The target was the ferredoxin subunit of a 3-phenylpropionate/trans-cinnamate dioxygenase from Bacillaceae. The site spanned strands, loops and short helical stretches, with many acidic side chains lying beside a nonpolar patch of proline, leucine and phenylalanine.

Target sequence: MEGYTCIDKVESFEDGDMDNYKVNGYDILLSCVSGDFYAVEAICTHEYAELADGDLEDYFVTCPLHFACFDVRDGSVKDPPATKSLQTFEVRVEDNLIWISNSPKEVRT

Starting design, a helical minibinder of 71 residues: RRRERQLERQMAFLERQFAGRDARLAEAFRAAREALDAEALRAILESEEFGAHGERFREFMLRRFRRIMAQ

Predicted starting complex, target first:
């Protein structure tokens, strides 16, 4: 698939799972929530910490160091101390395979 | 085997957080990780030594542990 990288199979995930992938030089957190997949930057924008070491509840991932919280659907900040949203990436599911775009979605301000 | 990978990740994270801060805890997390011993991890998280570093952090790690084990 042009502009995308295959990273895993759908069957490798259950709801509430998250894991890290490297896609085109980006560190990506992939989350599975209610049968859907969401891809965001893997590193908390507040301090250098991998979000995969934190906790995922519903659509919300919480960083383990200072509990900054982000919505995995759009990368938006849910709780301080973070003030900058996470970059997000398009996810496609095709033939039981998960594809992540090689570039982040355009930011809207 | 996702549960095992997530347990190992949590133990490795905790080992790193206490390296240089509390060598006894770091060593305990390392031993639990090398054995992939979920009961040892729970015992460390519930210990007074761990709780002394912050109850909010302890509760966060216990909540994460419970989610992993529920998978």
């Amino acid at each position: 698939m042009e502009g995308y990288t295959c990273i895993d199979k759908v069957e490798s995930f259950e709801d509430g799972d998250m894991d890290n992938y490297k896609v085109n030089g980006y560190d990506i957190l992939l989350s599975c929530v209610s049968g859907d997949f969401y891809a965001v930057e893997a590193i908390c924008t507040h301090e250098y910490a991998e979000l995969a070491d934190g906790d995922l509840e519903d659509y919300f991932v919480t960083c383990p160091l200072h509990f900054a919280c982000f919505d995995v659907r759009d990368g938006s900040v849910k709780d301080p101390p973070a003030t900058k949203s996470l970059q997000t990436f398009e996810v496609r599911v095709e033939d039981n395979l998960i594809w992540i775009s090689n570039s982040p979605k355009e930011v809207r301000t | 085997r996702r549960r095992e990978r997530q347990l190992e990740r949590q133990m490795a994270f905790l080992e790193r957080q206490f390296a240089g801060r509390d060598a006894r805890l770091a060593e305990a997390f390392r031993a639990a990780r090398e054995a992939l011993d979920a009961e040892a991890l729970r015992a460390i998280l519930e210990s007074e030594e761990f709780g002394a570093h912050g109850e909010r952090f302890r509760e966060f790690m216990l909540r994460r542990f419970r989610r992993i084990m529920a998978q």

None of these binders was made or assayed; all structures and binding effects were predicted.

In the starting model, binder R2 in the N-terminal loop and R5, Q6, R9, F13 and R16 in helix 1 contacted the target, as did R56, F60, R64 and R67 in helix 5. Below, target residues are always identified as such, and all others belong to the binder. Each trial was built on and compared with the current lead, initially the starting design.

In trial 1, when the binder carried R56I, F57L, F60M and R63Q, it was predicted to bind less strongly. All lay in helix 5, where F60 had rested against target G54, D55, T62, P64 and F67, and R56 against target F67, while F57 and R63 made only glancing contact. The variant could not be placed reliably. Loss of the F60 ring was a plausible cause, although it was not isolated here.

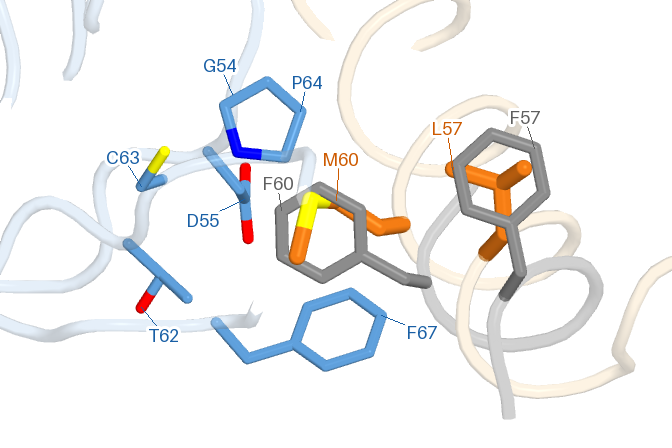
F60M and F57L near target G54, D55, T62, P64 and F67, with old side chains in gray, new ones in orange and target residues in blue. Dashes in these pictures mark polar contacts in a single prediction; the text goes by what most predictions agree on, which may be fewer bonds.

In trial 2, the R2Q/F57H variant's computed affinity seemed about the same as the current lead's. R2 had formed a salt bridge with target D19, hydrogen-bonded to the backbone of target S12 and touched target F13 and D17. Glutamine kept only the contact with target D17, suggesting that this arginine contributed little overall. H57, like F57, merely grazed target P64 and F67. Neither mutation was kept.

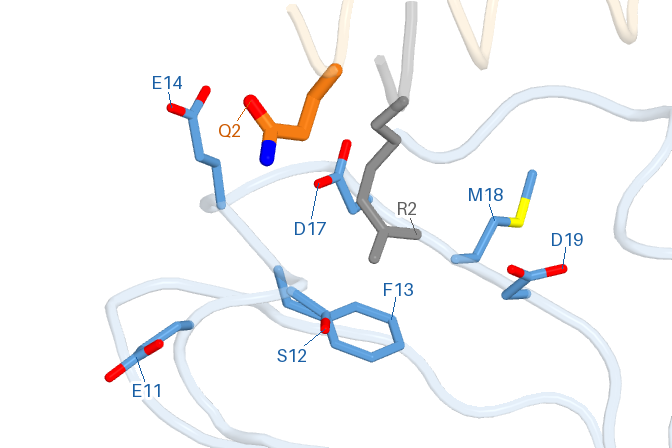
R2Q near target S12, F13, D17 and D19.

Predicted binding with F13R, in trial 3, worsened sharply. From helix 1, binder F13 had lain against target D53, P64 and L65, whereas the variant had no dependable pose. Although arginine might have paired with the aspartate, it probably made a poor cover for the neighboring proline and leucine, since shielding a charge from water is costly.

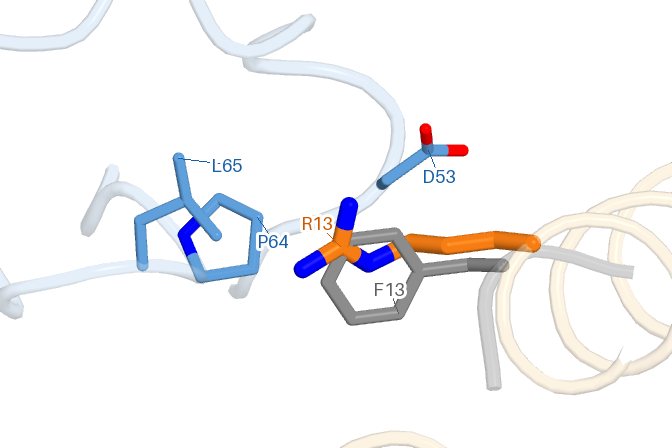
Binder mutation F13R beside target D53, P64 and L65.

With R16N and R67K introduced in trial 4, the binder was expected to bind about as strongly as before. N16 gave up the salt bridge from helix 1 to target D53. K67 preserved the arginine's salt bridges to target D55 and E57 and added a hydrogen bond to the backbone of target L56, while contacts of R2 and R9 also shifted. Lysine thus appeared an adequate substitute, though gains may have offset losses. The current lead was retained.

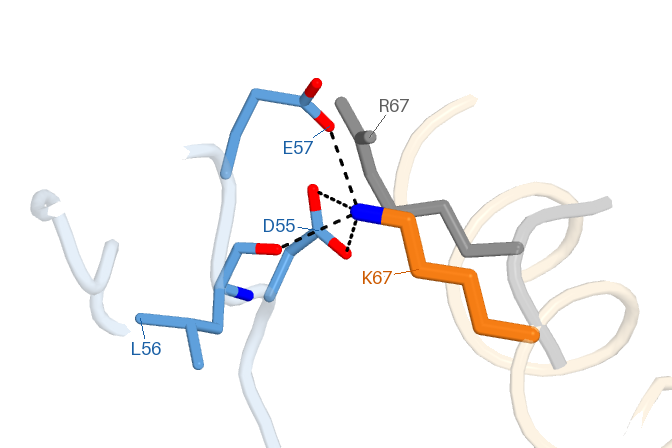
R67K beside target D55, L56 and E57.

The modelled affinity of the Q71F variant in trial 5 was essentially unchanged. The C-terminal glutamine had only brushed target E14 and D17, and phenylalanine brushed target E14 alone. R2 gained a hydrogen bond to target S12, but the new ring apparently found little to bury itself against at this acidic edge. It was not adopted.

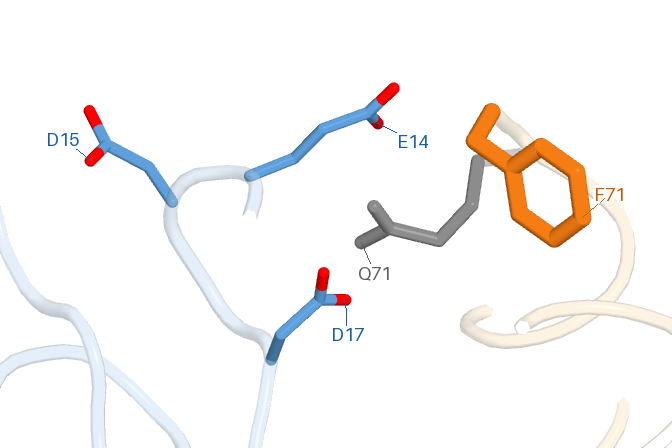
Q71F near target E14, D15 and D17.

In trial 6, computed binding with F13R and Q17Y fell steeply. F13 had covered target D53, P64 and L65, with Q17, a helical turn away, just reaching target L65. No reliable arrangement emerged for the variant. F13R alone had already produced a large drop, and the nearby tyrosine evidently did not make up for it.

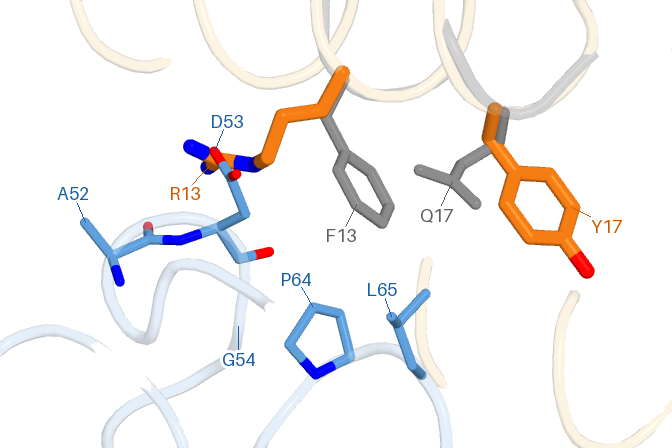
F13R and Q17Y, laid onto the earlier design's pose, near target D53, P64 and L65.

When given R5E, R9I, R16L and R67V in trial 7, the binder was predicted to bind far less strongly. Each arginine had paired with acidic side chains: R5 with target D19, R9 with target D19, E50 and D53, R16 with target D53, and R67 with target D55 and E57. The new contacts could not be assigned with confidence. Removing so much positive charge while adding a glutamate probably spoiled the electrostatic match, but no single mutation could be blamed.

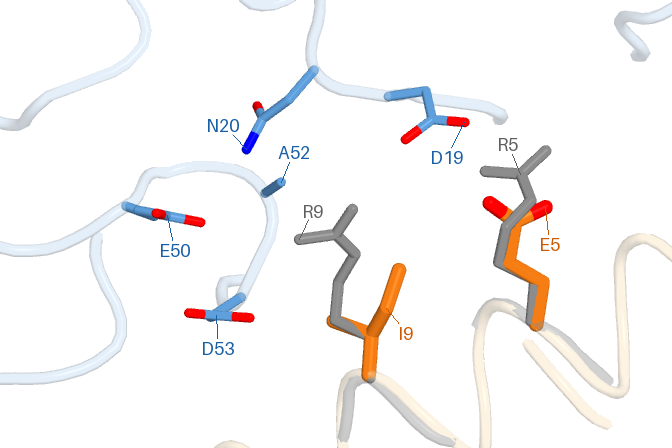
R9I and R5E, laid onto the earlier design's pose, near target D19, E50, A52 and D53.

In trial 8, the Q6M/F60S/R64I/R67H variant appeared to have lower affinity in the prediction. It removed the side chains through which Q6 and R64 had hydrogen-bonded to the target backbone at M18 and G54, respectively. Also gone were the broad F60 ring and the arginine charges facing target D55 and E57. The resulting pose was uncertain, and any of these losses could have contributed.

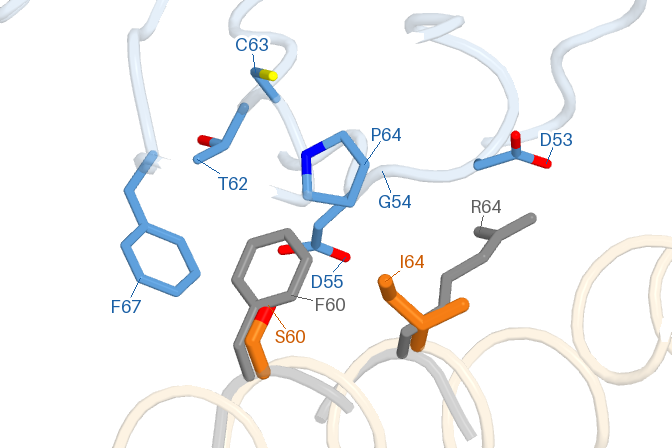
F60S and R64I near target G54, D55, T62, P64 and F67.

Modelled binding with R56N and R67W weakened in trial 9. R56 had leaned on target F67, and R67 had bridged target D55 and E57; the variant settled into no trustworthy position. Asparagine has a shorter reach than arginine and tryptophan cannot form salt bridges, so either change might explain the decline.

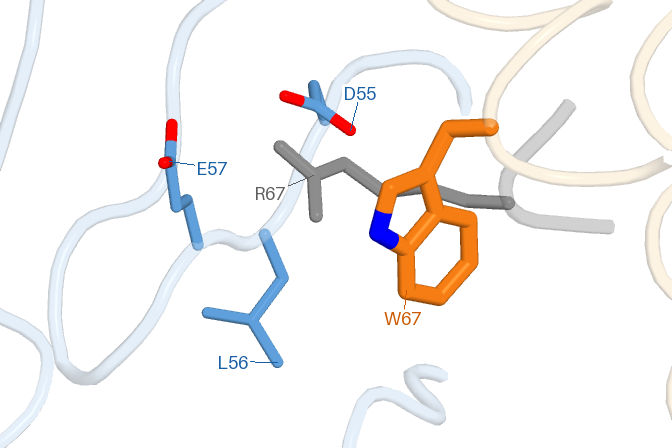
R67W beside target D55, L56 and E57.

Once R5Y and Q6K were introduced in trial 10, the binder was expected to bind more strongly. Y5 exchanged the arginine's salt bridge to target D19 for a hydrogen bond and close packing with that residue. K6 traded a hydrogen bond to the backbone of target M18 for a salt bridge to target D17, and R9 lost its pairing with target D19. Moving the charge along helix 1 while adding a polar ring may have suited these aspartates better. The mutations, never tested separately, both entered the current lead.

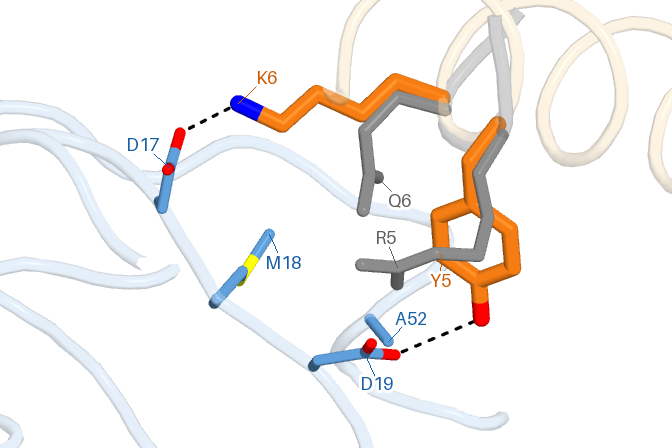
Q6K and R5Y near target D17, M18 and D19.

In trial 11, the computed affinity of the R64G/Q71N variant was lower than that of the new lead. R64 had hydrogen-bonded to the backbone of target G54 and formed a salt bridge with target D55, which glycine scarcely reached. Position 71 lost only a marginal contact with target E14, while F57 and R67 lost some packing. R64G seemed the likelier cause, since glycine removes the side chain and can also destabilize a helix.

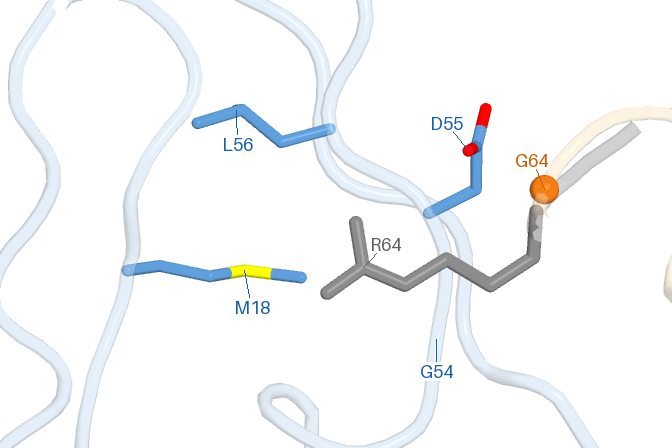
R64G near target G54, D55 and L56.

Predicted binding with R56F and R67Y deteriorated greatly in trial 12. F56 maintained the contact with target F67, but Y67 left target D55 and E57 to lie against target G16 and hydrogen-bond to its backbone. R63 gained a salt bridge to target E57, while R9, F57 and R64 lost packing. As in trial 9, the result suggested a need for positive charge at position 67, although both trials also altered position 56.

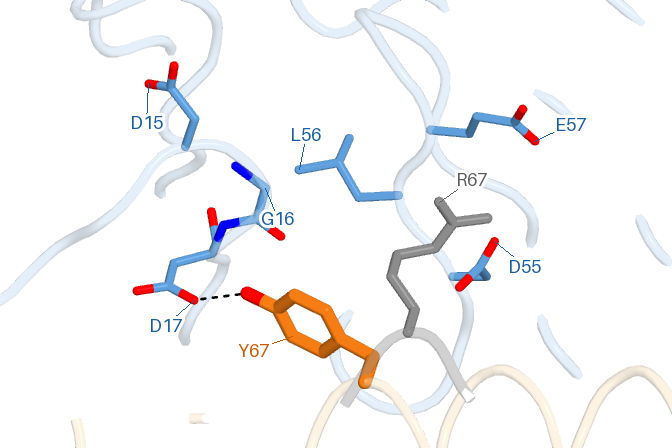
R67Y near target G16, D55 and E57.

In trial 13, when the binder carried R2G alone, it was predicted to bind far more strongly. In the current lead, R2 had formed salt bridges with target D17 and D19, whereas glycine made no lasting contact. Its neighbor R1, however, gained a salt bridge to target D8, a backbone-to-backbone hydrogen bond with target S12 and a hydrogen bond from its own backbone to target D17. Glycine's small size and flexibility probably let the terminus settle against the target, a benefit not seen with glutamine in trial 2. R2G was carried forward.

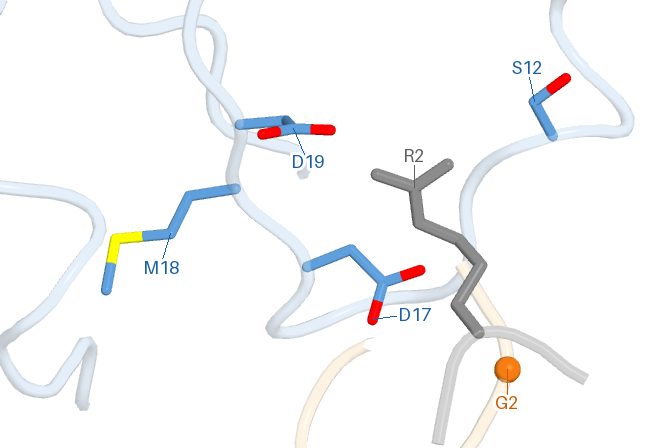
R2G near target S12, D17, M18 and D19.

The R1H/F13M/R63Y/R67Y variant of trial 14 had a much lower modelled affinity than the current lead. R1 had engaged target D8, S12, D17, D19 and Y21, F13 had covered part of the nonpolar patch, and R67 had paired with target D55 and E57; R63 was peripheral. No convincing pose was obtained. Several parts of the interface were probably disrupted at once, and their shares could not be separated.

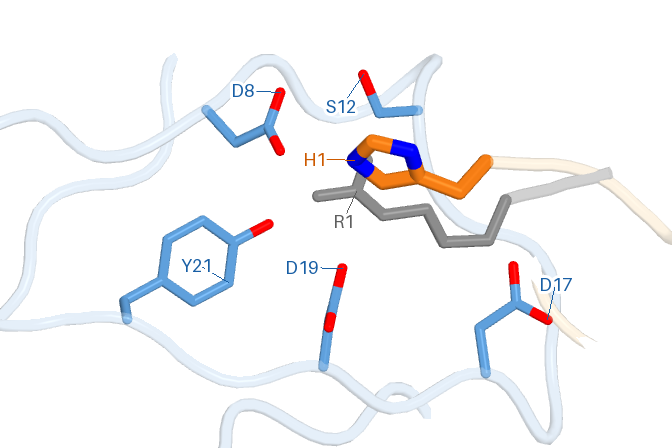
R1H, laid onto the earlier design's pose, near target D8, S12, D17, D19 and Y21.

In trial 15, computed binding with M11I, M61Q, R64N and R67K improved. N64 kept the hydrogen bond to the backbone of target G54 while giving up the salt bridge to target D55. K67 remained paired with target D55 and E57 and added a hydrogen bond to the backbone of target L56. Both before and after, position 11 had no stable contact and position 61 only skimmed target P64. Elsewhere, R1 gained packing against target D17, and Q17 against target L65. The contacts did not single out a cause, and R67K had brought no net gain alongside R16N in trial 4. All four mutations joined the current lead.

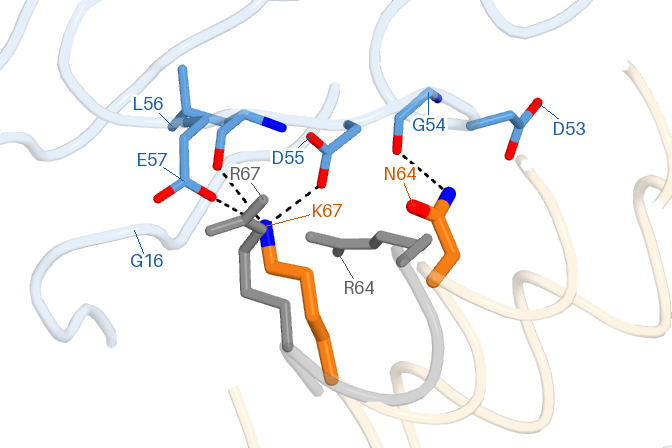
R67K and R64N near target G54, D55, L56 and E57.

With F60S and N64R introduced in trial 16, the binder was expected to bind much less strongly. Where F60 had spread across target G54, D55, T62, P64 and F67, serine made only faint contact with target D55 and F67. The restored R64 turned from target G54 to target D53, forming a salt bridge and bonding to its backbone, and R1 lost contacts with target F13 and D17. Because earlier leads had accommodated R64, the missing ring was the more probable cause.

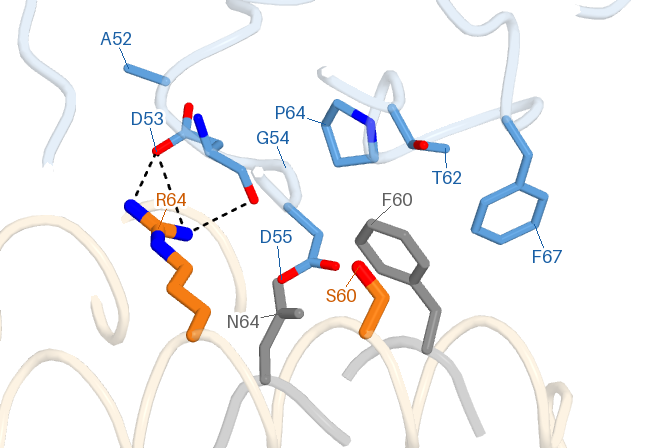
F60S and N64R near target D53, G54, D55, P64 and F67.

In trial 17, the F60L variant's predicted affinity was far below that of the current lead. Leucine still met target G54, D55 and F67 but no longer reached target T62 and P64, and R1 again lost contacts with target F13 and D17. This single mutation suggested that hydrophobicity alone was insufficient, and that the broad, flat ring was needed to span the patch.

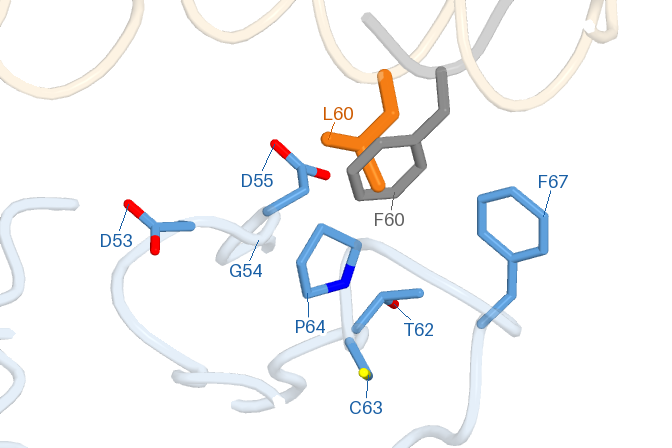
F60L near target G54, D55, T62, P64 and F67.

The best design overall came from trial 15 and carried R2G, R5Y, Q6K, M11I, M61Q, R64N and R67K. It was predicted to bind far more strongly than the starting design, and its interface was modelled with confidence.

Final sequence: RGREYKLERQIAFLERQFAGRDARLAEAFRAAREALDAEALRAILESEEFGAHGERFREFQLRNFRKIMAQ

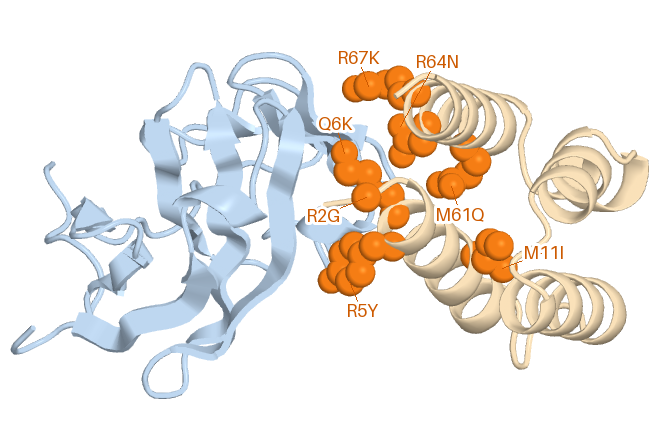
The whole final complex, with the target in pale blue, the binder in pale orange and side chains that differ from the start as orange spheres.

Taken together, the predictions favored an aromatic core flanked by positive charge. Binder F13, against target P64 and L65, and F60, across target T62, P64 and F67, had the clearest support, since a single substitution at either was very costly. R56, F57 and Q17 bordered this core. Around it, the favored design placed R1 by target D8 and D19, K6 by target D17, R9 by target D19, E50 and D53, and a basic residue at position 67 by target D55 and E57. Glycine was preferred at position 2, apparently to let R1 engage.

Not every charge seemed necessary: R16 appeared replaceable, and neutral hydrogen-bonding side chains served at position 5 (tyrosine, to target D19) and position 64 (asparagine, to the backbone of target G54). The predictions argued against arginine at position 13 and smaller, nonaromatic residues at position 60. On the weaker evidence of combined mutations, they also disfavored glycine at position 64, uncharged residues at position 67 and wholesale removal of the basic side chains facing this acidic surface.